An exposed β-strand edge poses a chemical problem: its backbone needs hydrogen-bond partners, while the side chains beside it need neighbors of suitable shape and charge. The site here, on a sugar phosphate isomerase/epimerase from Rotaria (possibly just one domain of it), has strands that mix oily and charged residues, and the binder is a 75-residue miniprotein. Every structure and binding outcome described here is computed, not measured.

Target sequence: MPVPQLKIFRTLWGVEAQFSTDINVLFAEIHRLGYTGVEASLSDIYRLSNNDRNVFHQALHDHKLELIGTVSTSFCPAEPNVWHDLSIGEHLANLDKQLSELIEYKPIHVNIQGGQDSWSMAQKEEYFEKALEIQAKYPQVTSSHEVRIISDFTLH

Starting binder: MVLELRNVPDLPGLIEVTREVIERNGVDGEVYMKVNDSRQDVLVGIPQIPKTPEEVELALRVFSDIIRDYRERIS

Modelled complex:
């Protein structure tokens, strides 16, 4: 029987302040620390230098790292810190655009933070039905919407 | 489903607990753990979408076991 594998991914968010240099140096260190791969959104990737962005996929491969992609439908990759009250159609357009661009980096999986908490149940149902149709356009990658459960260890 | 663990004091210990829990519960497939730069914020994800109430119960039991066993370990 195959043994279940725990794969450990280092988020790319937050490292740009610490490693403003060669992505190969960063990925070599991530591999040395025992990580299976990197987790990144398009905004993380697009914040890299042009050189680092152009070699991103090759650098992952060269350092034996896998990629998990992350999508948020609440904001545009070009303006990642600007949140807007978006329509269902705008969320779906963001999903479609981000999936279409992320697949070029060959992630093993994409996590989707989709929709808005402010929507009625009917609006949420419309979003998720149409989101499934969009996800089906990209069968080369598995993708799923995140549901989170939180545990905090501050006062253990 | 994703378990978010905040302010984790002992990442190597959490990794060990997570491996033991997924093996003990017979999780079929891969489990992902995502770690930030500080090594204190961790997400544990089961990428297979649960399709039945039984699969949801397994995922919740795995997450509950991780929390309980890890709290015992660091107490």
């Amino acid at each position: 029987m195959p043994v279940p594998q725990l794969k450990i991914f280092r988020t790319l968010w937050g490292v740009e302040a610490q490693f403003s240099t060669d992505i190969n140096v960063l990925f070599a260190e991530i591999h040395r620390l025992g990580y299976t791969g990197v987790e990144a959104s398009l905004s993380d990737i697009y914040r890299l230098s042009n050189n680092d962005r152009n070699v991103f996929h090759q650098a992952l491969h060269d350092h034996k790292l896998e990629l998990i992609g992350t999508v948020s439908t609440s904001f545009c990759p070009a303006e990642p810190n600007v949140w807007h009250d978006l329509s269902i159609g705008e969320h779906l357009a963001n999903l479609d655009k981000q999936l279409s661009e992320l697949i070029e980096y060959k992630p093993i999986h994409v996590n989707i933070q989709g929709g808005q908490d402010s929507w009625s149940m009917a609006q949420k149902e419309e979003y998720f039905e149409k989101a499934l149709e969009i996800q089906a356009k990209y069968p080369q990658v598995t993708s799923s919407h995140e549901v989170r459960i939180i545990s905090d260890f501050t006062l253990h | 489903m994703v378990l978010e663990l905040r302010n984790v004091p002992d990442l190597p210990g959490l990794i060990e607990v997570t491996r033991e829990v997924i093996e003990r519960n017979g999780v079929d497939g891969e489990v992902y753990m995502k770690v930030n730069d500080s090594r204190q914020d961790v997400l544990v994800g089961i990428p297979q979408i649960p399709k039945t109430p039984e699969e949801v119960e397994l995922a919740l039991r795995v997450f509950s076991d991780i929390i309980r066993d890890y709290r015992e370990r660091i107490s």

Mutations always refer to the binder. Each design is compared with the reference, the best design so far, beginning with the starting binder.

## Design 1

What do L3I in the first strand and Y70F in the second helix do?

Predicted binding is about the same, so the reference stays. Ile3 meets the target's Ile149 as leucine did, and Phe70 still rests against the target's Phe153, although binder Phe63 loses touch with Ile149. The tyrosine hydroxyl appears dispensable.

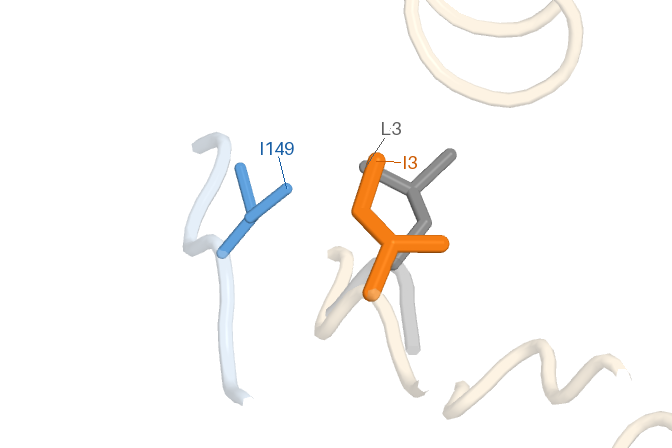
L3I beside target Ile149, with the old side chain gray, the new one orange and target residues blue. In every panel, a dashed line is a polar contact in that particular model; only those that persist from model to model count as bonds in the text.

## Design 2

How does the binder fare with P9Y in a loop and V35W in the second strand?

It scores below the reference. Tyr9 loses proline's contact with target His156. Trp35 keeps a backbone hydrogen bond to target Phe9 but gives up the one to Thr11, along with the contact with Tyr35. The bulky indole may disturb strand pairing, though either mutation could be responsible.

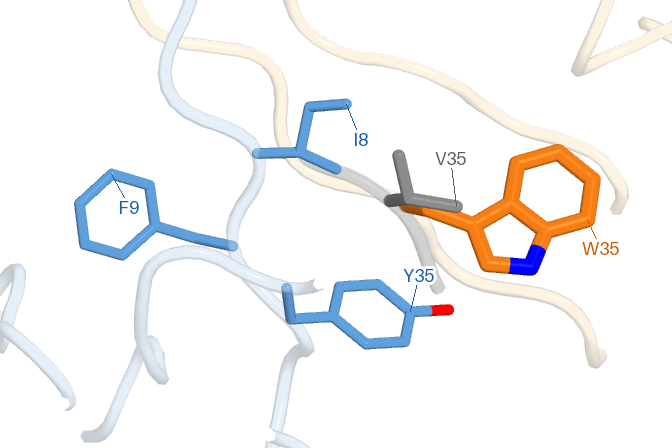
V35W with target Ile8, Phe9 and Tyr35.

## Design 3

What follows from E4I in the first strand and Y70R in the second helix?

The predicted loss is large. In the reference, Glu4 forms a salt bridge with target Arg148, and Tyr70 lies against target Phe153. The mutations remove that charge pair and an aromatic partner, but the complex cannot be modelled reliably, so the new contacts are unknown.

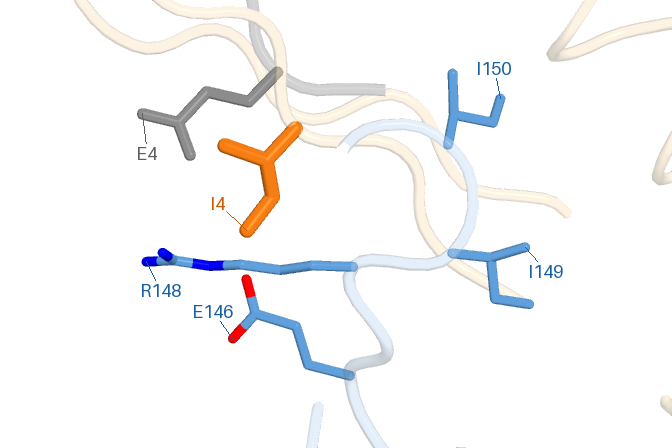
E4I with target Glu146, Arg148, Ile149 and Ile150.

## Design 4

What is the effect of L5F in the first strand and I67L in the second helix?

Predicted binding is weaker. Phe5 keeps leucine's contact with target Phe153, while residue 67 moves from target Ser151 to that same ring. Binder Arg71 loses its hydrogen bond to the backbone of target Asp152, perhaps because the area becomes crowded.

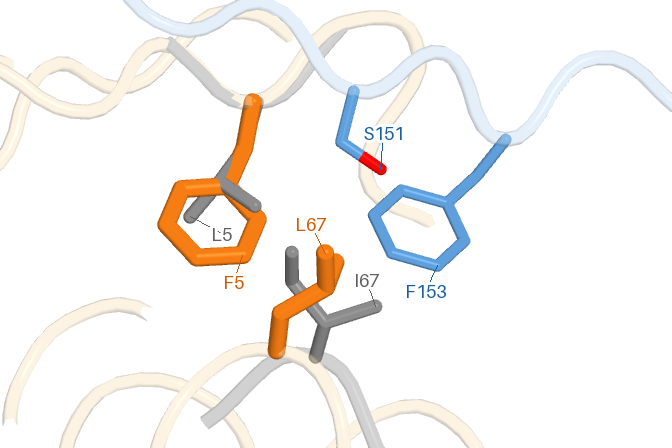
L5F and I67L with target Ser151 and Phe153.

## Design 5

Where do L5R in the first strand and G29A in a loop leave the binder?

It scores far below the reference, with no dependable binding arrangement. Leu5 had nestled against target Phe153, whereas Gly29 only grazed target Pro4 and Gln5. A charge in a hydrophobic contact is the likelier cause, but it is not tested alone.

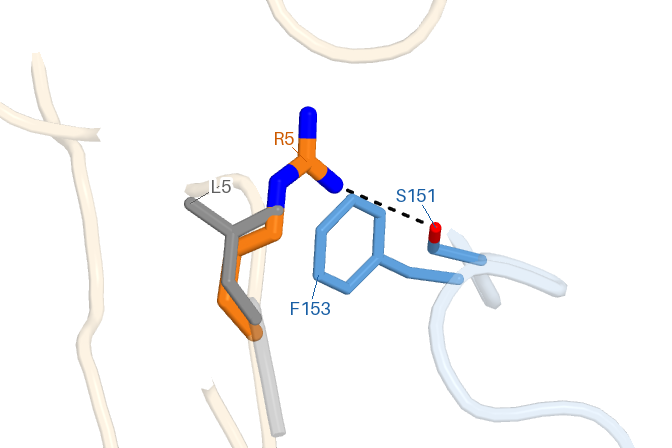
L5R with target Ser151 and Phe153.

## Design 6

What happens with G29K in that loop and F63Y in the second helix?

There is a predicted gain, and this design becomes the reference. Lys29 only brushes target Pro4, and Tyr63 touches target Ile149 less than phenylalanine did. Elsewhere, binder Met1 reaches Ile149 and Lys34 gains a salt bridge to target Glu39, while Asp37 loses its bridge to target Arg10. These mixed changes do not clearly explain the gain.

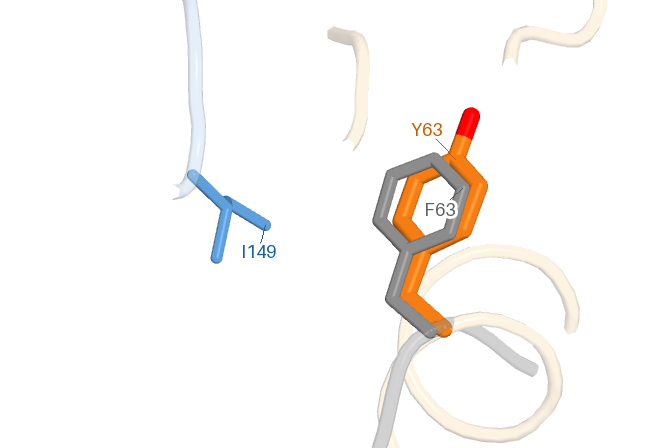
F63Y beside target Ile149.

## Design 7

How do K34M in the second strand and P47N in the third affect the prediction?

It hardly moves, and neither is kept. Met34 trades lysine's salt bridges with target Glu39 and Glu146 for nonpolar contact with Glu39 and Ile68, possibly an even exchange. Asn47 only skims target His109, where proline sat closely.

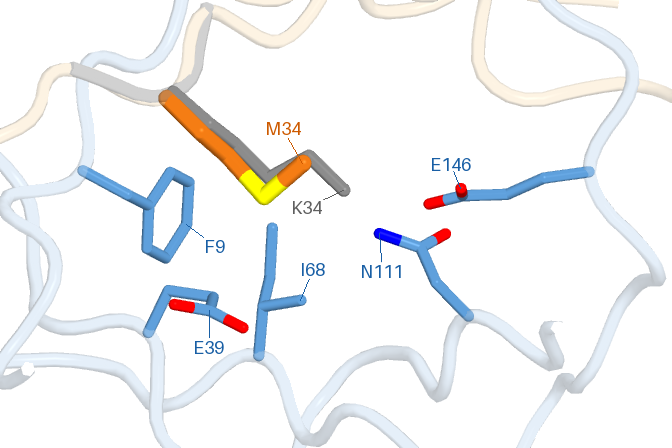
K34M with target Phe9, Glu39, Ile68, Asn111 and Glu146.

## Design 8

What comes of combining L5I, E30D, D37H and L43E?

The design scores level with the reference, which stays. Ile5 preserves the contact with target Phe153. In the loop, Asp30 keeps the salt bridge to target Lys7 and adds a hydrogen bond to Gln5's backbone. Strand residue 37 moves from target Gly14 and Val15 to Arg10, and third-strand Glu43 turns a contact with target Arg148 into a salt bridge. Losses elsewhere, including binder Arg71's hydrogen bond to target Ser151, may offset these additions.

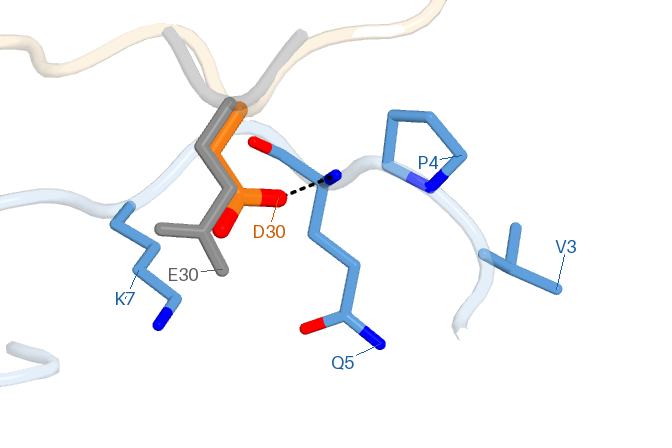
E30D with target Val3, Pro4, Gln5 and Lys7.

## Design 9

What results from L14I in the first helix together with P47N?

The pair is expected to hurt binding. Residue 14 has no lasting target contact in either form. Asn47 loses proline's contact with target His109, and binder Tyr32 leaves target Ile108 and His109. Since P47N also occurs in a neutral design, L14I may contribute by altering the binder's own core.

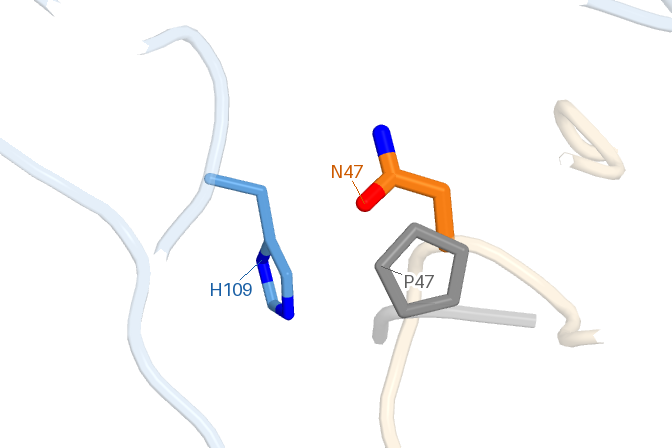
P47N beside target His109.

## Design 10

How does the binder respond to E23A in the first helix and G45R in the third strand?

Predicted binding is stronger, making this the new reference. Neither position holds a persistent target contact before or after. Binder Val31 regains a backbone hydrogen bond to target Gln5, while Lys34 loses its bridge to target Glu146. The cause is unclear, though alanine generally suits helices and replacing glycine can steady a strand.

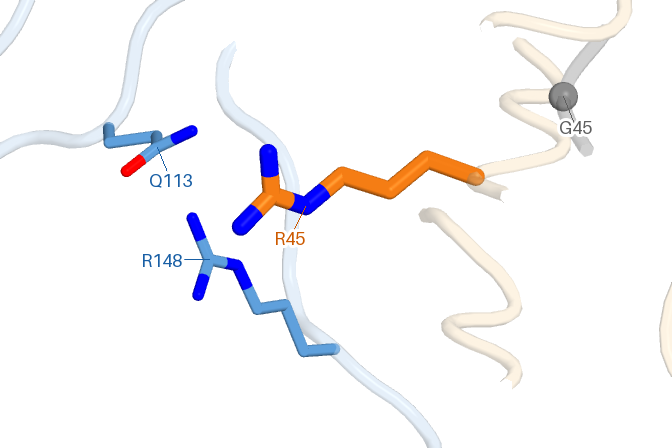
G45R with target Gln113 and Arg148, the old binder laid onto the new pose.

## Design 11

What do K34M and P47N do with Ala23 and Arg45 present?

They bring no appreciable predicted change and are left out. Met34 exchanges the salt bridge to target Glu39 for close contact with Glu39 and Ile68. Asn47 lightly touches target His109, which binder Arg45 now meets too.

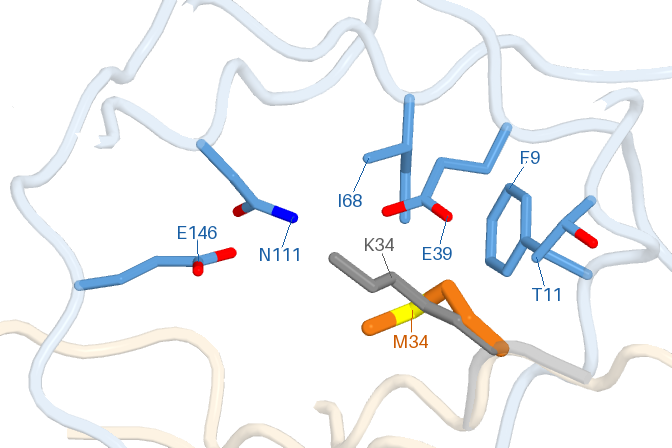
K34M with target Phe9, Thr11, Glu39, Ile68, Asn111 and Glu146.

## Design 12

What is the outcome of V31I in the second strand and S38Q in a loop?

The result is a predicted loss. Ile31 retains valine's backbone bonds to target Gln5 and Lys7 and its contact with Leu6. Gln38 just reaches target Gly14 and Ala17, where serine had no regular partner. Binder Arg6 now lies near target Arg148, so repulsion may contribute, but the mutated residues' own contacts explain little.

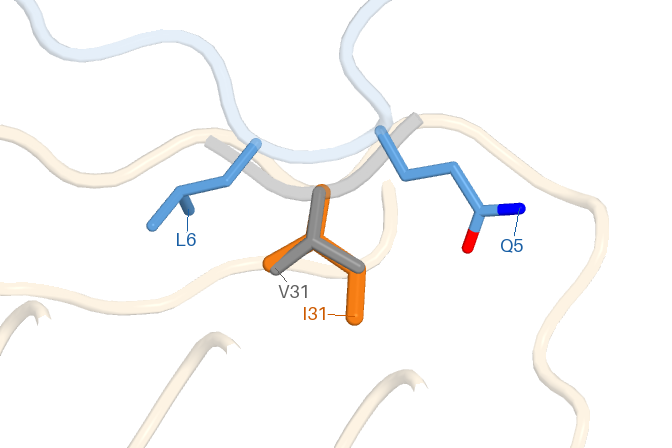
V31I with target Gln5 and Leu6.

## Design 13

How do L5K in the first strand and I74M in the second helix turn out?

Predicted binding is much weaker, and the binder shifts position. Lys5 loses target Phe153, Met74 loses both Phe153 and His156, and binder Val2 loses its backbone pairing with target Val147. Alongside the arginine, isoleucine and phenylalanine variants, this suggests that position 5 prefers a medium-sized aliphatic side chain.

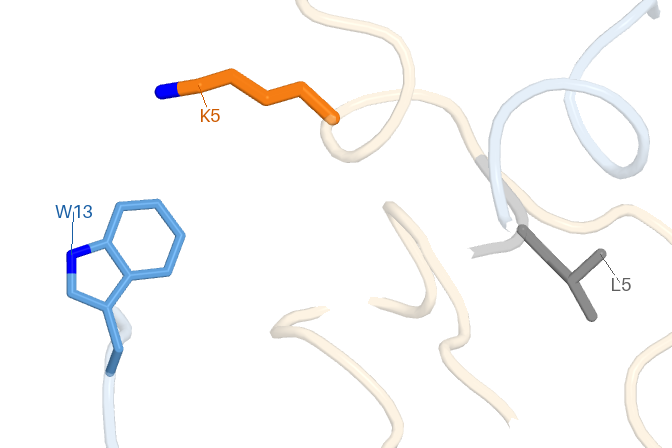
L5K with target Trp13, the old binder laid onto the new pose.

## Design 14

What happens when E4M in the first strand joins R71K in the second helix?

The design scores below the reference. Met4 keeps the backbone pairing and lies along target Arg148 and Ile150, but cannot form glutamate's salt bridge. Lys71 still touches target Phe153, yet lacks arginine's hydrogen bonds to Ser151 and the Asp152 backbone. Either polar loss could matter.

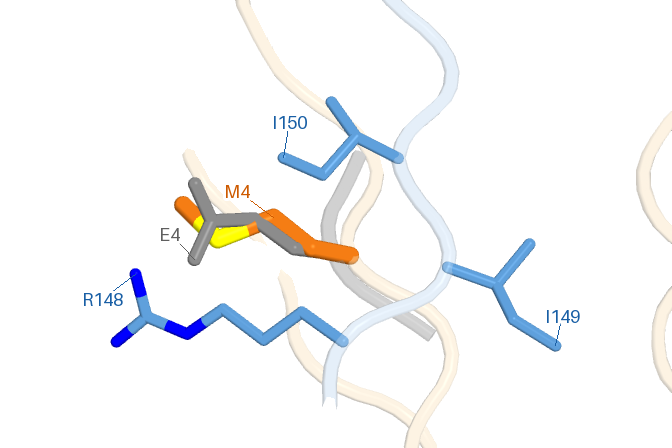
E4M with target Arg148, Ile149 and Ile150.

## Design 15

What do V27R, V31Q, R45H and L60R do together?

They are expected to hurt binding greatly, and the binder moves on the target. Gln31 loses valine's contact with target Leu6 and its backbone bond to Gln5. His45 picks up target Asn111. Loop residue 27 stays off the target, and helical residue 60 loses a faint contact with target Ile149. Making so many hydrophobic positions polar may also unsettle the fold.

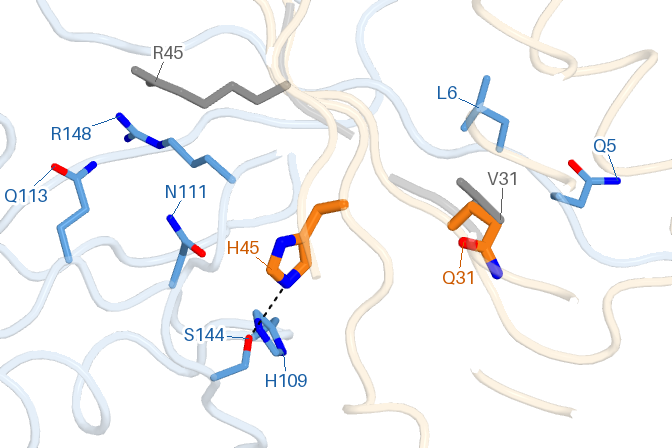
V31Q and R45H with target Gln5, Leu6, His109, Asn111, Gln113, Ser144 and Arg148.

## Design 16

How do K34M and P47N fare alongside N25H in the first helix and K51E in a loop?

This design scores above the reference and replaces it. Met34 touches target Glu39 without lysine's salt bridge, and Asn47 hydrogen-bonds to target Asn111, where proline had no stable partner. Positions 25 and 51 remain off the interface. Because K34M and P47N were neutral as a pair, the gain seems to need N25H, K51E or both, perhaps indirectly.

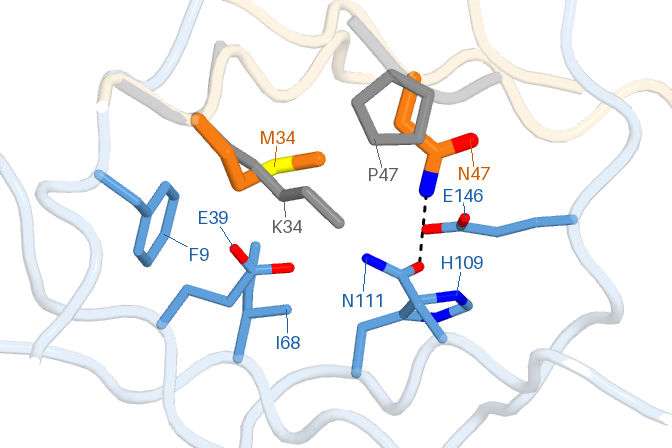
K34M and P47N with target Phe9, Glu39, Ile68, His109, Asn111 and Glu146.

## What this target wants

Design 16 is the best overall. It carries E23A, N25H, G29K, K34M, G45R, P47N, K51E and F63Y, and scores far above the start, with a confidently modelled interface.

Final binder: MVLELRNVPDLPGLIEVTREVIARHGVDKEVYMMVNDSRQDVLVRINQIPETPEEVELALRVYSDIIRDYRERIS

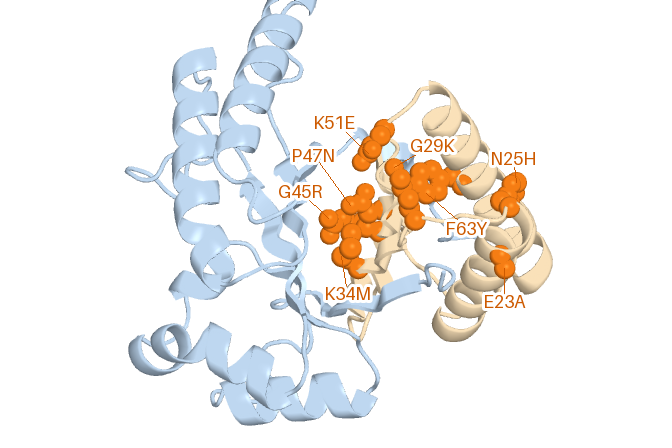
The final complex, with the target pale blue, the binder pale orange and side chains that differ from the start as orange spheres.

The predictions favor backbone pairing along both target strands: binder positions 2, 4 and 6 with Val147 through Phe153, and positions 31, 33 and 35 with Lys7 through Thr11. Around that frame, they favor leucine or isoleucine at 5, an aromatic ring at 70 and isoleucine at 74 against target Phe153, with valine at 31 against target Leu6.

The favored polar residues are Glu4 facing target Arg148, an acid at 30 facing Lys7, and Arg71 bonding to Ser151 and Asp152. In the final model, Arg45 bridges target Glu39 and Glu146, perhaps freeing position 34 to be methionine, while Asn47 bonds to target Asn111.

Since every mutation comes with others, individual verdicts remain inferences. The predictions argue most strongly against positive charge at 5, and also against removing the acid at 4, placing arginine at 70 or lysine at 71, making 31 polar, or putting a bulky ring at 35.